# Designing a minibinder against ribosomal RNA large subunit methyltransferase H

The target is ribosomal RNA large subunit methyltransferase H from Peptoniphilaceae, an enzyme that methylates bacterial ribosomal RNA. Its binding site spans helices and loops, with a hydrophobic center and charged edges.

Target sequence: MLKIRVIALGKLKSRELTALSDEYVKRIRPYIPIEIVELKDERAPESLSEKEKEQVLEKEADRILENIQPGDLCIPLVIEGKTMDSVRFSETLYDMMERAQGKVVFVIGSSMGMSERVKARGDMRLSFSPMTMPHTLMRPVLLEQIYRASRIHSGHTYHK

Starting minibinder, 86 residues: EDEVDDDDVILGVLDFQNDDTSFFLAFFRTKNGDIRILLIFYLNGHYYKLIMDEDGDILARKKISEEEAKDLINRLIERYNERISQ

Here is the predicted structure of the unmutated complex.
Amino acid sequence: MLKIRVIALGKLKSRELTALSDEYVKRIRPYIPIEIVELKDERAPESLSEKEKEQVLEKEADRILENIQPGDLCIPLVIEGKTMDSVRFSETLYDMMERAQGKVVFVIGSSMGMSERVKARGDMRLSFSPMTMPHTLMRPVLLEQIYRASRIHSGHTYHK
Amino acid sequence: EDEVDDDDVILGVLDFQNDDTSFFLAFFRTKNGDIRILLIFYLNGHYYKLIMDEDGDILARKKISEEEAKDLINRLIERYNERISQ
């Protein structure tokens, strides 16, 4: 039974980032049933008005929310989210997977960001860094952190 | 553009090293004020170094040795720590 879904907007445009992301998914699967759901991002001209940006974000939100069920626990990745070290993240992730009626769903926004509707669906908001990160880099970062959490939980390299 | 220069300012580092993975990020500002991201990672027996812009577009890529990767990571962490300790 699937335990983690990662919703990501757009395709990775680098073979290196794609290979890295694929490798972490492969490494996670012995520990946690996981899938990546790539959603089509909206085409965004370089110069958009605030109204046009809001319209893009709302269309993206509709697609994101269609992939989250009422029994799922949702974790949007946003800069204003909670930060936590790897041990705390491992404990939190595994607690959430146990408590969820469905799965734990991570959401990575697009280059335009993330709508308030999606953030409001979140059961917990997560941040990996105060530094702004391109959304295509966020995917391999998230996957590395999930892999690390599985290793810590299983008592491998990070047991103390 | 394909290296982190001695005059570049290290804005932040994320070090995700462990026994079986190497995944390191450094955020830096160039002399021209551009924000860049360095990624060093280990995959399938090789270390890779990528430099990208704020949009995630790859500006440089290079396969590097383990010795080169570890030396660069340690130097960038040291530069960052020296800066924030001032």

The binder's strands cover target Met131, Met133, Pro134 and Leu137, along with the helix carrying Glu16 and Leu20. A binder loop reaches toward target Glu144, Tyr147, Arg148 and Arg151.

All structures and outcomes here are computed from models of the interface, not measured. Each round modifies the best design so far and is compared with it.

## Round 1: L14N and F27I

With L14N and F27I together, predicted affinity falls. Binder Leu14 rests against target Ser129, which asparagine only grazes. Binder Phe27 contacts target Met131 and Met133, whereas isoleucine reaches only Met131. Either loss could contribute, and neither substitution is kept.

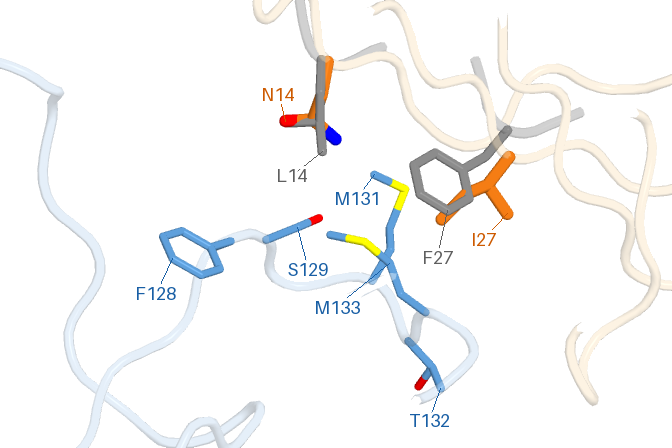
L14N and F27I near target Ser129, Met131 and Met133, with old side chains gray, new ones orange and target residues blue. Throughout, dashed lines are the polar contacts of just the one model drawn; only those that persist from model to model count as bonds in the text.

## Round 2: I37Y

I37Y leaves predicted affinity about the same. On the binder's third strand, tyrosine preserves isoleucine's contacts with target Pro134 and Leu137, reaches Met133 and hydrogen-bonds to the Thr132 backbone. Binder Arg61 also comes near target Arg15, and their repulsion may offset the gain. Ile37 stays in the binder.

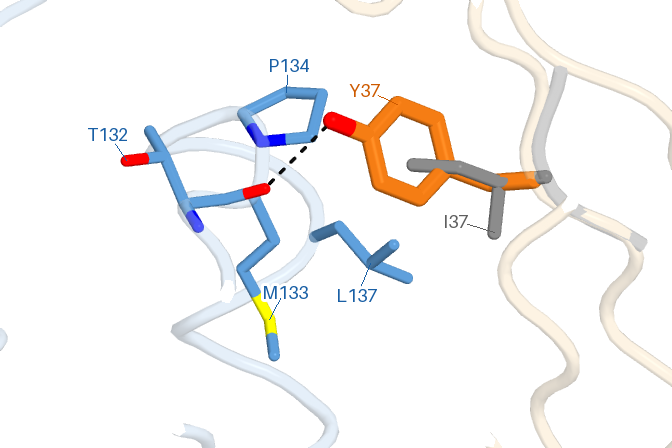
I37Y beside target Thr132, Met133, Pro134 and Leu137.

## Round 3: F23W

F23W is computed to be unfavorable. Phe23, in the binder loop, lies among target Leu20, Tyr24, Pro140, Val141 and Glu144. Tryptophan adds a hydrogen bond to target Tyr24 but loses Leu20. Its larger ring may fit poorly between these helices, and it is dropped.

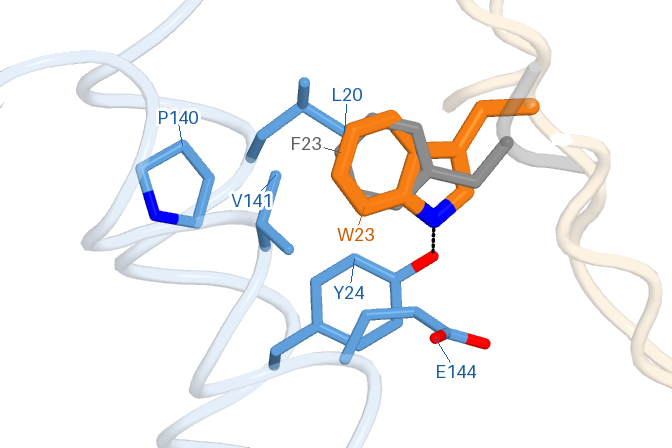
F23W among target Leu20, Tyr24, Pro140, Val141 and Glu144.

## Round 4: F41N and R61A

The design carrying F41N and R61A ranks lower and is set aside. On the third strand, Asn41 keeps phenylalanine's contact with target Leu20 and hydrogen-bonds to Tyr24, but loses Glu16. On the fifth, Ala61 still touches target Glu16 but cannot form arginine's salt bridge. The cost may come from the missing ring, the missing charge or both.

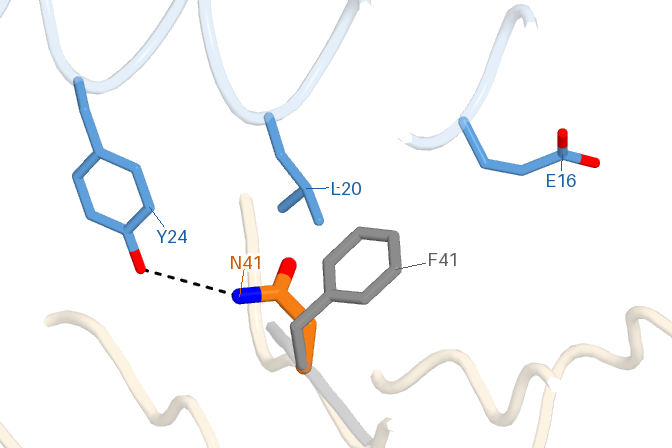
F41N near target Glu16, Leu20 and Tyr24.

## Round 5: D19N

The predicted effect of D19N is neutral. This loop position is peripheral: aspartate brushes target Thr157, and asparagine brushes Arg151. Its charge appears to matter little, and the binder retains Asp19.

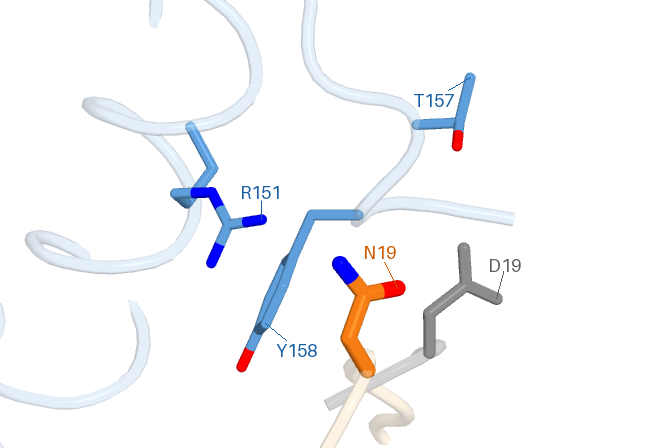
D19N with target Arg151, Thr157 and Tyr158.

## Round 6: N18D and L43K

Combining N18D with L43K lowers predicted affinity. On the third strand, Lys43 turns leucine's contact with target Glu23 into a salt bridge. In the loop, however, Asp18 gives up asparagine's contact with target Tyr158 and sits near the negatively charged Glu144, while binder Asp20 and Thr21 lose interactions with target Tyr147. Repulsion and a disturbed loop may outweigh the new bridge, and the starting design stands.

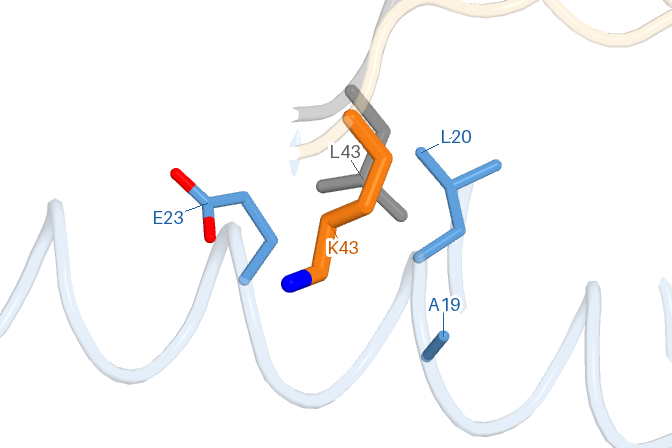
L43K beside target Ala19, Leu20 and Glu23.

## Round 7: F23L

With F23L, predicted affinity rises. Leucine keeps target Val141 and Glu144 but gives up Leu20, Tyr24 and Pro140. Other binder residues gain contacts: Thr21 with target Tyr24, Leu25 with target Val141, and Leu39 with target Leu137. Taken with the tryptophan result, this suggests that a smaller hydrophobic side chain lets the surrounding surface settle closer. F23L is carried forward.

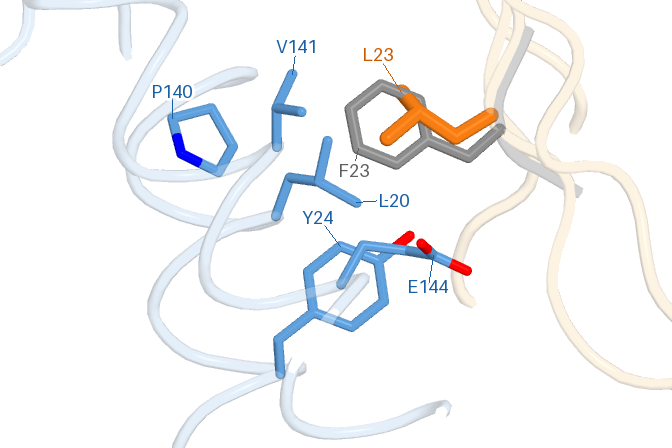
F23L among target Leu20, Tyr24, Pro140, Val141 and Glu144.

## Round 8: F41K

F41K ranks far lower and is discarded. Binder Phe41 lies against target Glu16 and Leu20, but the lysine variant cannot be placed reliably on the target, so its contacts are unknown. A plausible cause is that a charged, flexible chain covers the target leucine poorly.

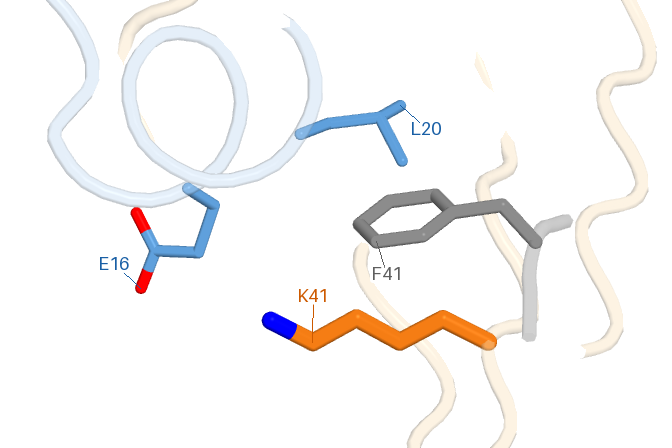
F41K with target Glu16 and Leu20.

## Round 9: L11F and D20L

L11F with D20L produces little change in rank, and neither is adopted. On the first strand, phenylalanine meets target Met131 as leucine does. At binder position 20, leucine loses aspartate's hydrogen bond to target Tyr147 and replaces the Arg151 salt bridge with simple packing. Those polar interactions may be replaceable, although the two substitutions could also cancel.

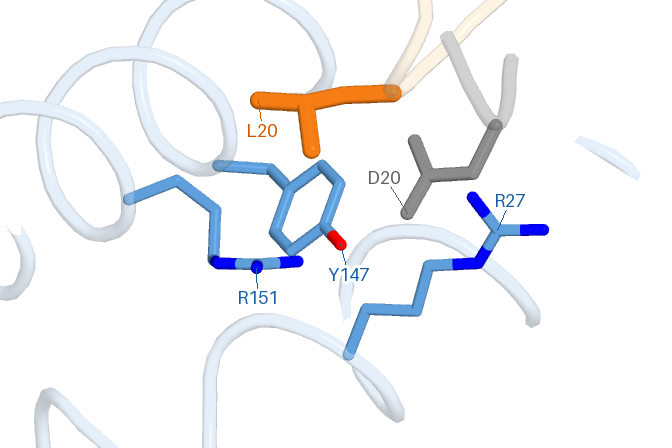
D20L near target Arg27, Tyr147 and Arg151.

## Round 10: F16P

F16P has a negative predicted effect. Binder Phe16 contacts target Gln145, and its backbone hydrogen-bonds to Arg148. Proline touches that arginine but loses both original interactions, and binder Leu14, Asn18 and Asp20 also shed contacts. Its constrained backbone probably reshapes the loop, and phenylalanine is retained.

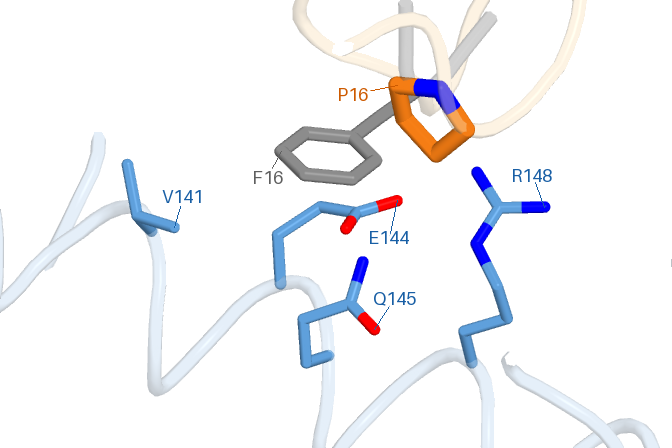
F16P beside target Val141, Glu144, Gln145 and Arg148.

## Round 11: S22D and F41Y

The pair S22D and F41Y is computed to be favorable. Neither serine nor aspartate at loop position 22 engages the target consistently. Binder Tyr41 keeps an aromatic ring on target Leu20 while losing Glu16, and binder Asn18 shifts from target Tyr158 to Arg148. These contacts do not clearly explain the gain or assign it to either substitution. Both join the best design so far.

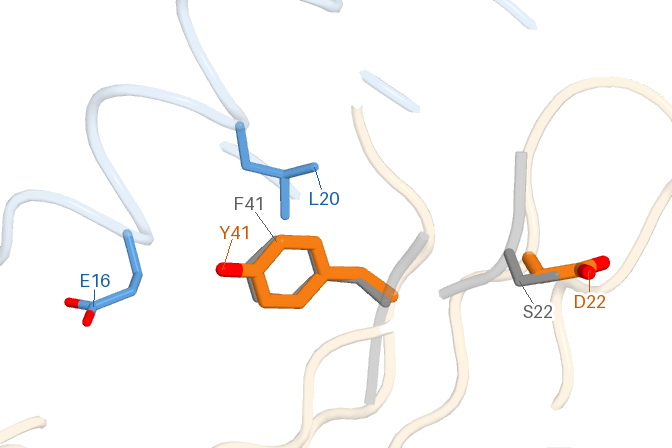
F41Y and S22D, with target Glu16 and Leu20.

## Round 12: F16Y and G56N

When F16Y and G56N are introduced, predicted affinity falls sharply. Binder Tyr16 keeps phenylalanine's interactions and adds target Val141 and Glu144. In another loop, where glycine only skims the target, Asn56 contacts target Leu17 and Pro134 and hydrogen-bonds to Thr136. Yet binder Asn18, Asp20 and Thr21 all lose interactions. Added bulk or the loss of glycine's flexibility may distort the fit, and the pair is rejected.

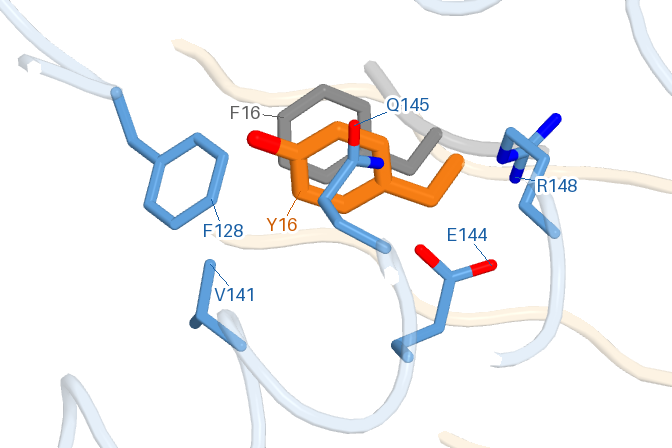
F16Y among target Phe128, Val141, Glu144, Gln145 and Arg148.

## Round 13: Y42L and E54K

With Y42L and E54K, the design ranks higher. Position 42, on the third strand, has no persistent target contact before or after, and loop position 54 only grazes target Pro134 in either form. Direct contacts do not account for the result, although an effect on the binder's fold or overall charge is possible. Both substitutions are carried forward.

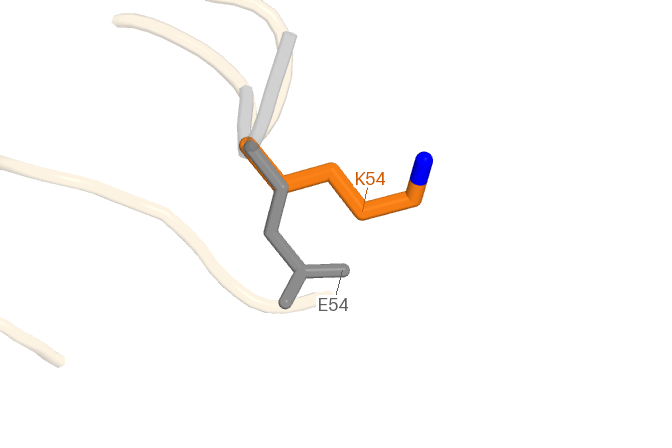
E54K, with no target residue close enough to be shown.

## Round 14: D20T and L23R

D20T together with L23R is computed to be strongly unfavorable. Binder Thr20 loses aspartate's hold on target Tyr147 and Arg151. Binder Arg23 forms a salt bridge with target Glu144 but gives up leucine's contact with Val141, and binder Thr21 loses target Glu144 and Tyr147. Arginine may displace its neighbors to reach the glutamate, though its effect is not isolated. Neither substitution is kept.

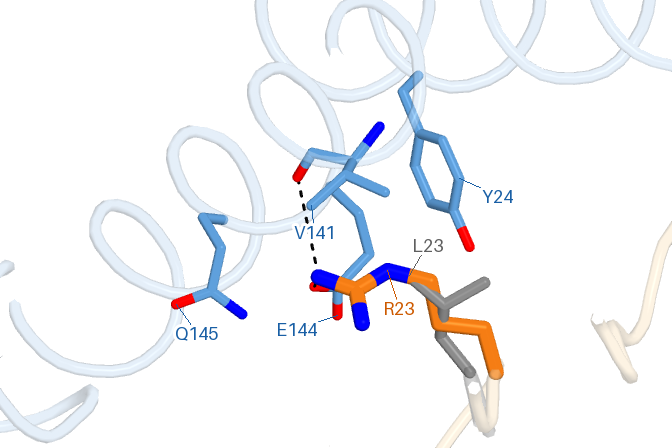
L23R near target Tyr24, Val141, Glu144 and Gln145.

## Round 15: D20S and M52D

The variant with D20S and M52D ranks far lower and is dropped. It yields no dependable model of the complex, so only the old contacts offer clues. Serine removes the charge that pairs with target Arg151, while aspartate replaces a fourth-strand methionine lying against target Leu137. Burying a charge on that hydrophobic surface would probably be costly.

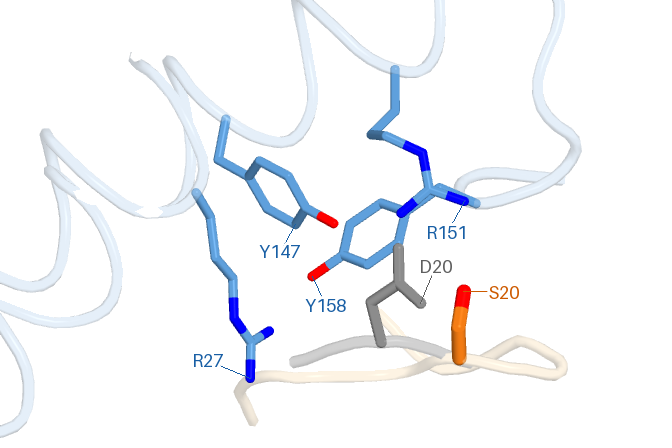
D20S with target Arg27, Tyr147, Arg151 and Tyr158.

## Round 16: F16P

Tried on the updated design, F16P again lowers predicted affinity and is not retained. Proline loses phenylalanine's interactions with target Gln145 and Arg148, this time making no lasting contact. Binder Asp22 gains a salt bridge to target Arg27, but binder Asp20 loses target Tyr147. The repeated result supports the inference that proline distorts this loop.

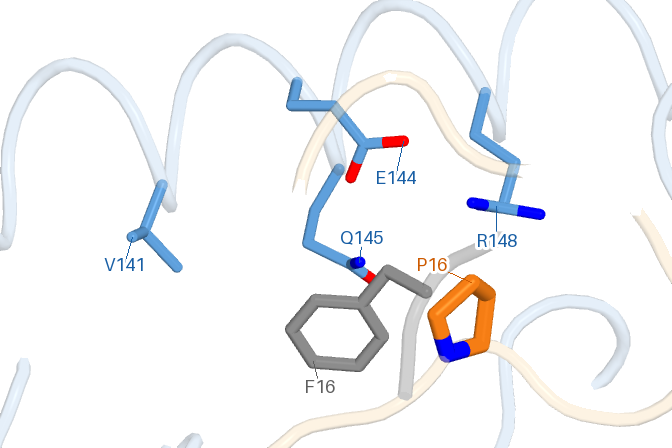
F16P with target Val141, Glu144, Gln145 and Arg148.

## Round 17: F27I

On its own, F27I has a negative predicted effect. As in round 1, this second-strand position keeps target Met131 but loses Met133, now with no other contact changes. A broad aromatic ring probably spans the methionines better than a short, branched chain. The binder keeps Phe27.

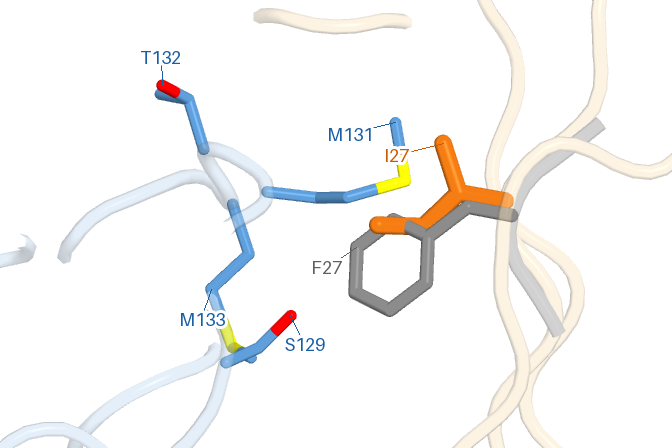
F27I beside target Ser129, Met131, Thr132 and Met133.

## The final design

The best design overall comes from round 13 and carries S22D, F23L, F41Y, Y42L and E54K. It ranks far higher than the start, and its interface is predicted with confidence.

Final sequence: EDEVDDDDVILGVLDFQNDDTDLFLAFFRTKNGDIRILLIYLLNGHYYKLIMDKDGDILARKKISEEEAKDLINRLIERYNERISQ

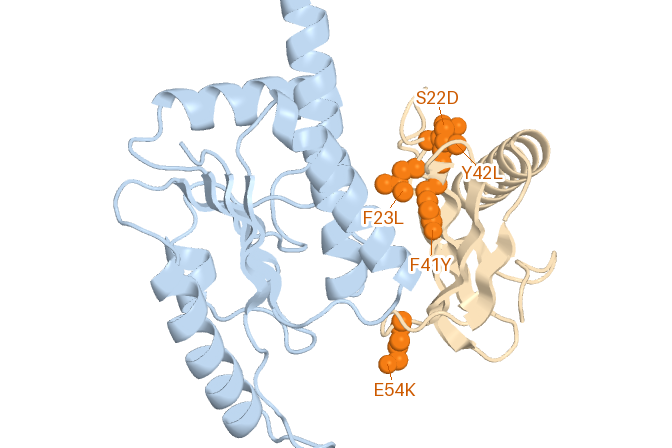
The final complex, with the target pale blue, the binder pale orange and side chains that differ from the start as orange spheres.

## What this target wants from a binder

The predictions favor a hydrophobic strand surface over target Met131, Met133, Pro134 and Leu137, supplied by binder Leu11, Leu25, Phe27, Ile37, Leu39 and Met52. Phenylalanine is preferred to isoleucine at binder position 27. An aromatic ring at position 41 suits target Leu20, with binder Arg61 nearby to pair with target Glu16.

In the binder loop, the models favor a compact leucine at position 23 against target Val141, and phenylalanine at position 16 with its backbone bonded to target Arg148. Binder Asn18, Asp20 and Thr21 form a polar network with target Glu144, Tyr147 and Arg151, although leucine at binder position 20 is tolerated alongside L11F. Binder Asp22, Leu42 and Lys54 belong to favorable pairs, but their individual roles are unresolved.

The predictions disfavor proline at binder position 16, tryptophan at 23 and lysine at 41. Paired substitutions also argue, less certainly, against charges at 23 and 52, aspartate at 18, and F16Y combined with G56N. A new hydrogen bond or salt bridge often comes without any rise in predicted affinity, so each should be weighed against the contacts lost around it.